# A nanobody against a putative aminoglycoside nucleotidyltransferase

Let's begin with the surface the nanobody covered. The target was a putative bacterial aminoglycoside nucleotidyltransferase, and the site spread across strands, loops and helices, mixing aromatic side chains with histidines and acidic residues. Every structure and every change in binding that I'll describe was computed, and none was measured at the bench.

Here is the target: MITEKDAIDLIMLAEELEINVFIDGGWGVDALLGEQTREHQDIDLFVEERQAVRFIHALHQQGFKERTETYSTPQHIVFTDADGRTVDLHLFTYTSERKIVFEGAIYPADTFNGEGCIGRKKVSCIPPQVQVAFHTGYVFDENDIKDVLALCYHFHIPIPEEYKPYAK

And here is the starting nanobody: QGQLVESGGGLVQPGGSLRLSCADAGSISSFLPLAWYRQAPGKERELVARINPLGVALYADFVKGRFTISRDNAKSTLYLQMNSLKPEDTAMYYCAMPKGQFRSSYLVWGQGTRVTVSA

Backbone model:
């Protein structure tokens, strides 16, 4: 589990090192909403590749170790500690036009311009409309439903067609 | 369900070739990374090959140039050309994709297609 304090501590660790982190996933959703709406198993963090070695070193010093998953790549690294706290680290680069390159796809420059809060800590994250768009996949679970509907209600975003059956 | 559907598996002699296909009726997104995994009895699933939206491929070390992953975005189809097959390639082969963009920790799997290389 990653608690609110754990999330804040990880963000503060990055700030102390002058490393820019961008929050995705369930903690990214709750940050946009300004409150924790559910428990989170992990925290999804995006970091630029050029800063990754320094951040990974800092994670090791906090007792985190790499864990290989079926989906692990050099740009998608899972870290766990002895308490089962999990950091899901994603590495990206910028194009010369400041677009974001992640896993071979190119995304708009403003993909990480979301602003939110975890407790009183201001954080950078994926903005609400982008979060909702990125949840329009073919398979989703109860957390996806909760997160998408909460964003749509809070930010007045049209509910995606595949989520409409759950809006009642 | 109607998620990912693999085909092209079968029984083949050592040194033979097979071409696996993976499709979903218009569901495979041209902007998602796609992958082939395999699972032999009693073993964990392992990556065989991965291809990103730009067509750049990553292969597991055991492939050693014998397999080629490709994608046809117009047909929403992923392929795996397997040449020089060995008995140790015997496994259930699965295609996989993320649930969506930036959701690569959550893989969607097909039911698999069986490849048997007779020894």
């Amino acid at each position: 589990m990653i608690t609110e304090k754990d999330a804040i501590d990880l963000i503060m660790l990055a700030e102390e090192l002058e490393i820019n982190v961008f929050i995705d996933g369930g903690w990214g959703v709750d940050a946009l909403l300004g409150e924790q709406t559910r428990e989170h198993q992990d925290i999804d963090l995006f970091v630029e590749e050029r800063q990754a070695v320094r951040f990974i070193h800092a994670l090791h010093q906090q007792g985190f170790k790499e864990r290989t998953e079926t989906y692990s790549t050099p740009q998608h690294i899972v870290f766990t500690d002895a308490d089962g706290r999990t950091v899901d680290l994603h590495l990206f680069t910028y194009t010369s036009e400041r677009k974001i390159v992640f896993e071979g796809a190119i995304y708009p420059a403003d993909t990480f311009n979301g602003e939110g809060c975890i407790g009183r800590k201001k954080v950078s994250c994926i903005p609400p409309q982008v979060q909702v768009a990125f949840h329009t996949g073919y398979v989703f679970d109860e957390n996806d439903i909760k997160d998408v509907l909460a964003l749509c209600y809070h930010f007045h975003i049209p509910i995606p067609e595949e989520y409409k059956p759950y809006a009642k | 369900q109607g998620q990912l559907v693999e085909s092209g598996g079968g029984l083949v002699q050592p040194g033979g070739s097979l071409r696996l296909s993976c499709a979903d009726a218009g569901s495979i997104s041209s902007f998602l990374p796609l992958a082939w995994y395999r699972q032999a009895p009693g073993k964990e699933r392992e990556l065989v090959a991965r291809i990103n939206p730009l067509g750049v491929a990553l292969y597991a070390d055991f492939v050693k140039g014998r397999f080629t992953i490709s994608r046809d975005n117009a047909k929403s189809t992923l392929y795996l050309q397997m040449n020089s097959l060995k008995p140790e390639d015997t496994a259930m082969y699965y295609c996989a994709m993320p649930k969506g963009q930036f959701r690569s920790s959550y893989l969607v799997w097909g039911q698999g297609t069986r490849v048997t290389v007779s020894a």

I number residues sequentially along each chain, without an antibody numbering scheme. Each mutant was made from, and compared with, the best design up to that point, which I'll call the reference.

## CDR3 and the neighbouring loops

We start with R103K and S105D, which together made for a far worse predicted binder. In the starting CDR3, Arg103 hydrogen-bonded to target His135 and formed a salt bridge with Asp144, while binder Ser105 lay against target Tyr71 and hydrogen-bonded to His76 and Asp88. The mutant could not be placed reliably. An aspartate beside target Asp88 might be repelled, but the edits weren't tested separately.

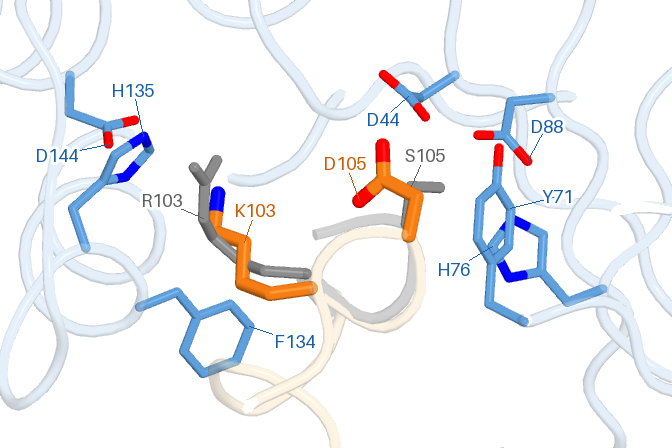
R103K and S105D near target Asp88, His135 and Asp144, with old side chains in gray, new ones in orange and target residues in blue. The close-ups each come from a single predicted structure, whose polar contacts are dashed; the text follows the consensus of the predictions, so the two can differ.

Carrying L54S and F102Y, the nanobody was predicted to bind far more weakly than the reference. Its Leu54, in CDR2, had only grazed target Gly104. Its Phe102, however, had nestled among the target's Phe46, Phe102, Tyr107, Thr111, Phe112, Ile126 and Phe134. No dependable pose emerged, and I suspect this largely hydrophobic pocket had little tolerance for an added hydroxyl.

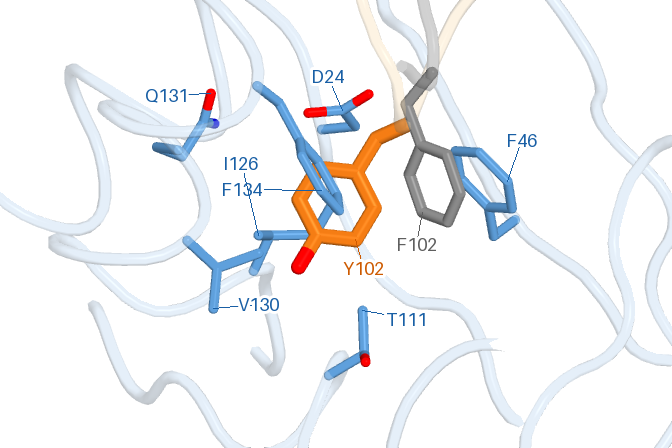
F102Y laid onto the reference pose, among target Phe46, Ile126 and Phe134.

In silico, the P53A mutant's affinity improved over the reference. In CDR2, Pro53 had rested on target Ala105. Alanine kept that contact, added Gly104 and made a backbone-to-backbone hydrogen bond with target Glu103. Proline lacks an amide hydrogen and restricts the backbone, so removing it plausibly let the chains pair. Binder Pro33 and Asn52 also reached Glu103, although Arg103 lost its hydrogen bond to target His135 and binder Val108 left target Val139. This mutant became the reference.

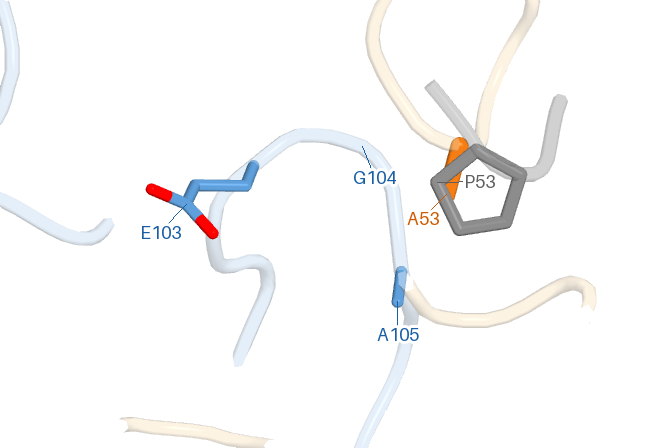
P53A beside target Glu103, Gly104 and Ala105.

With L32I, L58M and R103W, predicted engagement with the target faded sharply. Binder Leu32 had touched target Tyr138, and binder Leu58 target Pro74. Tryptophan at 103 is bulky and cannot replace the salt bridge to target Asp144, but with three edits and no trustworthy pose, I can't apportion the loss.

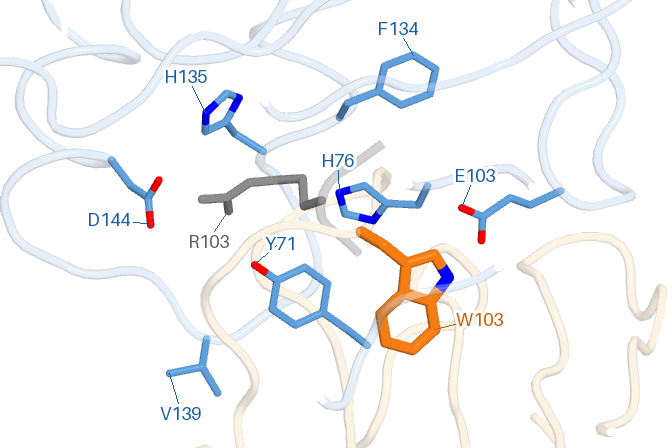
R103W with target Phe134, His135 and Asp144.

## CDR2 and the target's loops

Against the target, N52L made for a worse predicted binder. The nanobody's Asn52 had sat against target Glu103 and Gly104. Leucine instead met target Glu49 and Leu91, because the nanobody had adopted a different pose. In this background, the edit apparently unsettled the original arrangement.

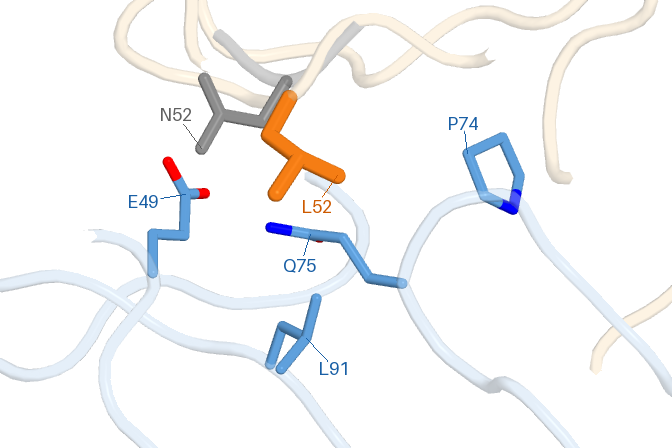
N52L near target Glu49 and Leu91, with the old binder laid onto the new pose.

Carrying R50Q and L54N, the nanobody was expected to be a much weaker binder than the reference. Its Arg50 had hydrogen-bonded to the backbone of target Ser72 and leaned on Thr73, while its Leu54 touched target Gly104. The mutant's placement was uncertain. Glutamine gives up arginine's charge and some of its reach, and either could have mattered.

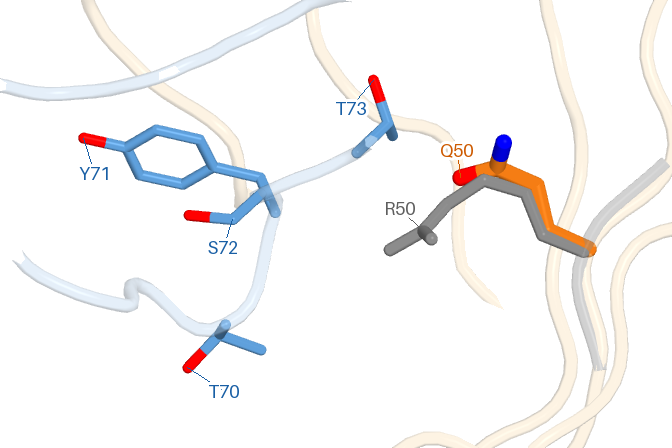
R50Q laid onto the reference pose, near target Ser72 and Thr73.

## CDR3 and CDR1 at the aromatic and acidic patches

The computed affinity of the mutant with Q101P, R103K and S105D fell far below that of the reference. Binder Gln101 had rested on target Phe134, and proline there might have distorted CDR3. Yet the other two edits had already fared badly as a pair, and without a credible pose the proline's own effect stayed unknown.

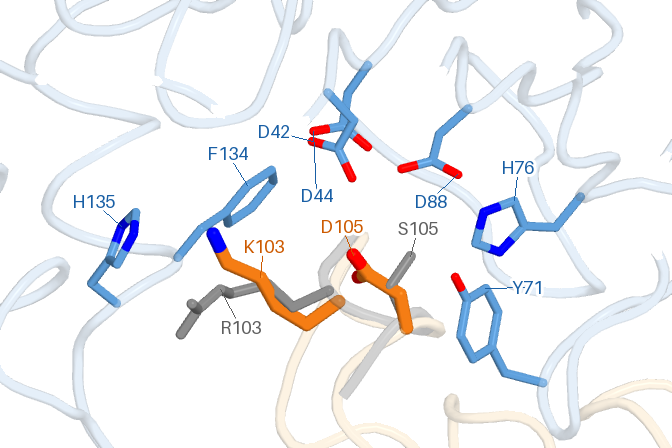
S105D and R103K with target His76, Asp88 and His135.

With F31W and F102I, modelled engagement dropped steeply. Phe31, in CDR1, had lain against target Ala105 and Tyr107, where tryptophan would need more room. At binder position 102, a short, branched isoleucine would presumably fill the pocket less well than a flat ring. No reliable complex was available to distinguish these ideas.

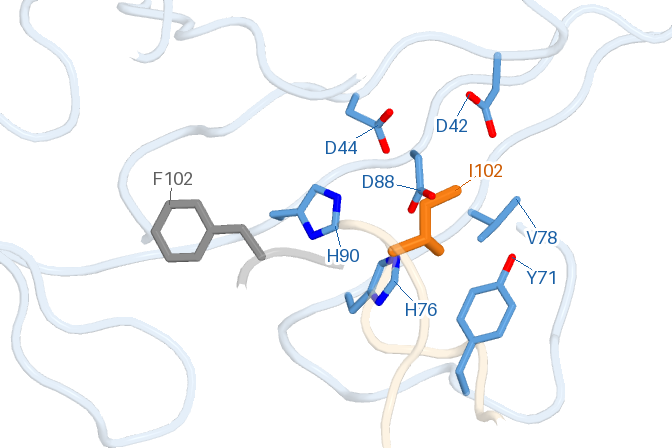
F102I laid onto the reference pose, with target His76, Asp88 and His90.

Together, K99R and R103K made for a far worse binder in the prediction, with no convincing pose. Binder Lys99 had touched target Val139 and formed salt bridges with Asp141 and Asp144, sharing the latter with binder Arg103. Both edits preserved positive charge, so I infer that side-chain length and shape mattered too.

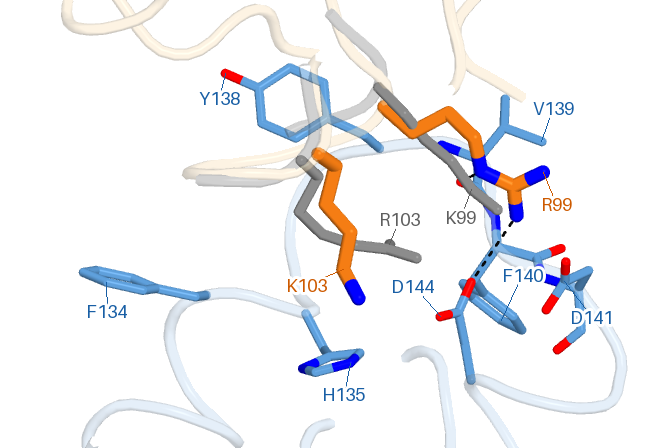
K99R and R103K near target Val139, Asp141 and Asp144.

Carrying L32P, R103K and L107I, the nanobody was predicted to be far weaker than the reference. Its Leu32 had contacted target Tyr138, and its Leu107 target Tyr71. Proline could have bent CDR1, isoleucine branches closer to the backbone, and lysine might have missed target Asp144. The pose was too uncertain to choose among them.

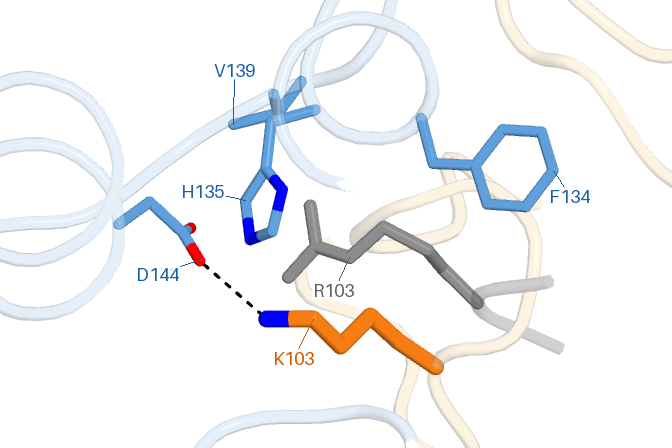
R103K with target Phe134, His135, Val139 and Asp144.

In silico, affinity declined steeply with Q101V and F102R. Both original CDR3 residues had contacted target Phe134, and the mutant found no well-defined position. Burying arginine's charge in a hydrophobic pocket is usually costly, so that is my main suspect, though valine may have contributed.

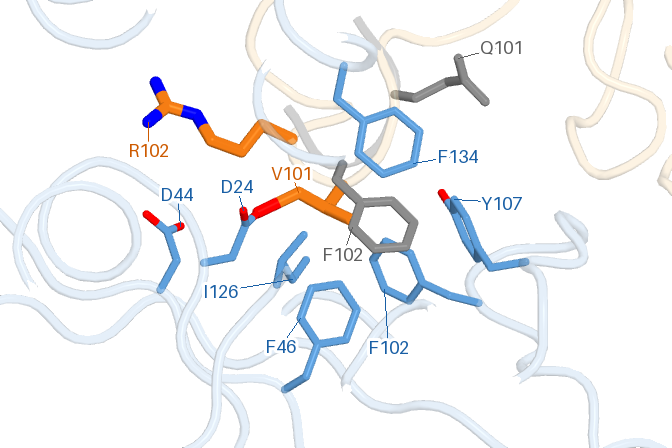
F102R and Q101V among target Phe46, Tyr107 and Phe134.

With F31Y, N52A and S105P, predicted engagement fell far short of the reference, and no pose was secure. These edits touched every CDR, adding a hydroxyl near target Ala105 and Tyr107 and trimming a side chain beside Glu103 and Gly104. They also removed the serine that had hydrogen-bonded to target His76 and Asp88. Any of these could have hurt.

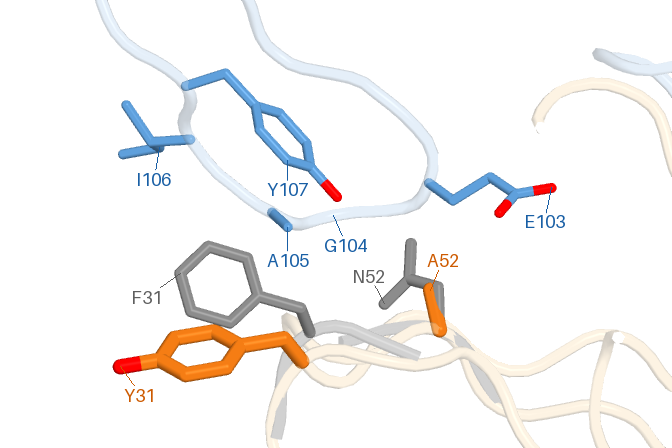
F31Y and N52A laid onto the reference pose, along target Glu103 to Tyr107.

## CDR2 beside target Glu103 and Gly104

Against the target, N52L with L54D made for a better predicted binder. Binder Leu52 lay against target Glu103, while binder Asp54 kept the contact with target Gly104 and added a backbone-to-backbone hydrogen bond to it. In CDR3, Arg103 regained its hydrogen bond to target His135.

Remember that N52L alone had worsened this same reference. Adding L54D therefore made the difference, at least alongside leucine. Since the new bond involved the backbone, aspartate may have helped by changing how the loop sat. Both edits joined P53A in the new reference.

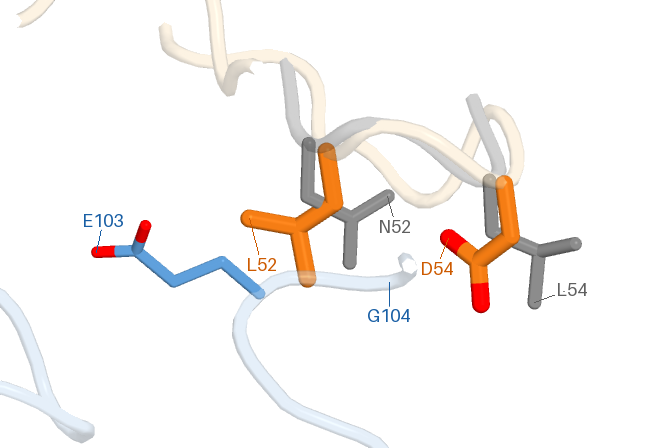
N52L and L54D beside target Glu103 and Gly104.

## Around target His135 and Gln75

Carrying F31H, L58E and R103K, the nanobody was predicted to bind more strongly than the reference. Its Leu58 had no consistent partner by now, whereas Glu58 touched target Pro74 and hydrogen-bonded to Gln75, which also gained a bond from binder Arg50. Binder Lys103 gave up arginine's salt bridge and its hydrogen bond to target His135, but bonded to the backbone of target Phe134 and lay along His135 and Tyr138. Binder His31 kept target Ala105 and lost Tyr107.

Elsewhere, binder Ser105 lost its hydrogen bonds and binder Phe102 left target Phe112. I can't credit any one edit, but notice that R103K, previously seen only in poor mutants, was acceptable in this company. All three edits were carried forward.

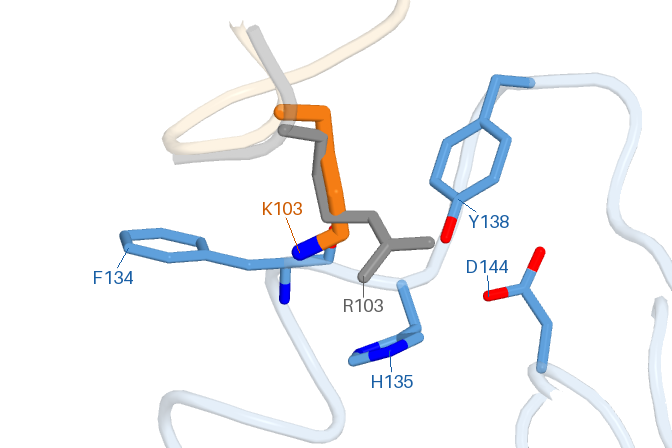
R103K beside target Phe134, His135, Tyr138 and Asp144.

In silico, the K103G mutant's affinity declined greatly relative to the new reference. Lysine's contacts with target Phe134, His135 and Tyr138 gave way to a hydrogen bond from the glycine backbone to target His90. Binder Glu58 lost its contacts and binder Ser104 its bond to target His76, although contacts with target Phe112 and Asp88 returned. A long side chain here seemed to help position the wider interface.

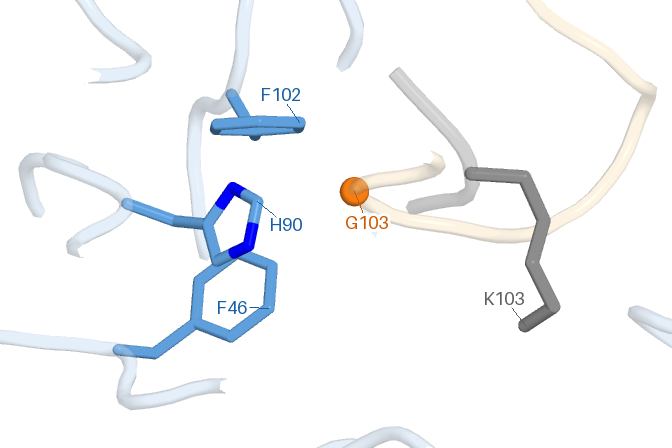
K103G near target Phe46, His90 and Phe102, with the old binder laid onto the new pose.

The R50N mutant's modelled engagement faded drastically. Binder Arg50 had touched target Thr73, hydrogen-bonded to Gln75 and formed a salt bridge with Glu103, linking two target loops. With this single edit, the nanobody could no longer be placed reliably. A short, neutral asparagine probably couldn't span that gap or complement the acid.

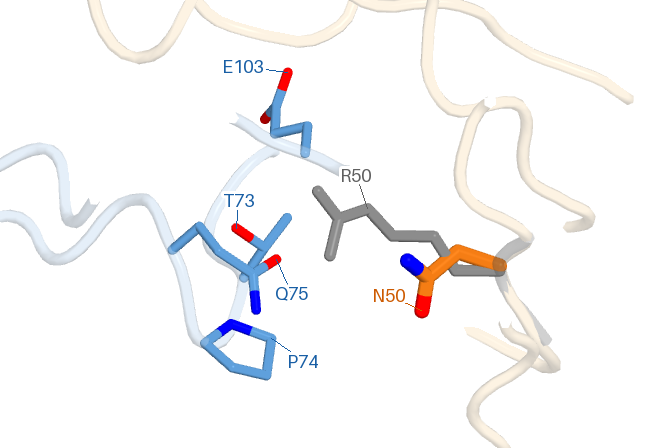
R50N laid onto the reference pose, near target Thr73, Gln75 and Glu103.

## The pocket and the flanking loops

D54L and F102V made for a far worse predicted binder, without a clear pose. The first edit restored the leucine that had lacked the backbone bond to target Gly104. The second put a small aliphatic group in place of the ring that had reached target Phe46, Tyr107 and Phe134. Either might have been enough.

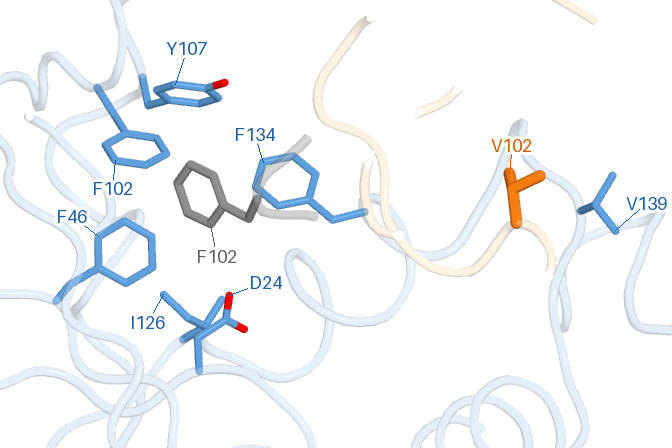
F102V laid onto the reference pose, among target Phe46, Tyr107 and Phe134.

Carrying D54S and S105Y, the nanobody was expected to bind far more weakly than the reference. Its Ser54 lost the backbone bond to target Gly104 and merely brushed Ile106, while its Tyr105 touched target Tyr71, as serine had. CDR1 shifted: His31 left target Ala105 to pair backbones with Ile106, and binder Pro33 moved from target Glu103 to Gly104 and Ala105. Framework Tyr37 also lost its bond to the backbone of target Thr70. I read this as the nanobody slipping along the surface.

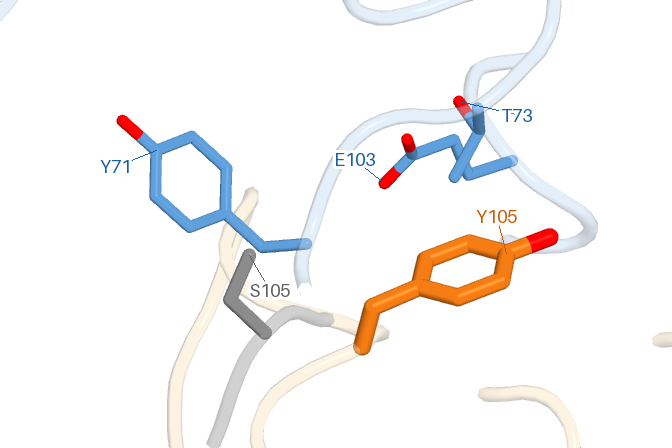
S105Y near target Tyr71, Thr73 and Glu103, with the old binder laid onto the new pose.

## The whole interface

The best design overall carried F31H, N52L, P53A, L54D, L58E and R103K. It was predicted to be a far better binder than the start, and its interface was modelled with confidence.

Here is its sequence: QGQLVESGGGLVQPGGSLRLSCADAGSISSHLPLAWYRQAPGKERELVARILADGVAEYADFVKGRFTISRDNAKSTLYLQMNSLKPEDTAMYYCAMPKGQFKSSYLVWGQGTRVTVSA

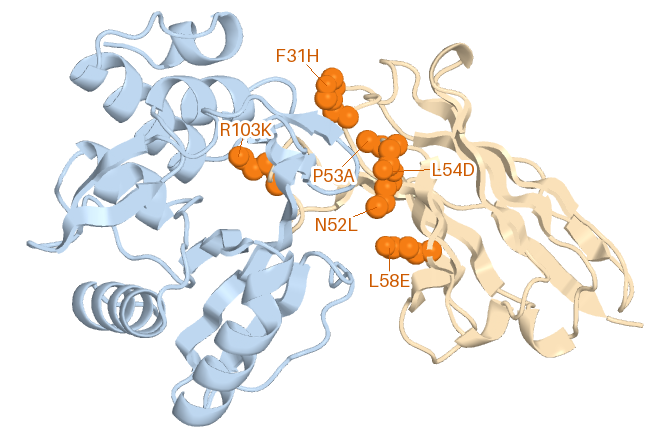
The final complex, with the target in pale blue, the binder in pale orange and side chains that differ from the start as orange spheres.

So what did this target want from a binder? The predictions favored phenylalanine at binder position 102, in the hydrophobic pocket, and arginine at 50, reaching target Gln75 and Glu103. They favored a CDR2 whose backbone paired with target Glu103 and Gly104, through alanine at 53 and aspartate at 54, with leucine at 52 succeeding only beside that aspartate. Long, positive side chains suited binder positions 99 and 103, near target Asp144 and His135. The best design also had glutamate at 58 facing target Gln75 and a small serine at 105, though neither was tested alone.

The clearest things to avoid were proline at binder position 53, asparagine at 50 and glycine at 103. Every replacement of the binder's Phe102 or Ser105 also fared badly, always alongside other edits, so the predictions favored leaving both in place.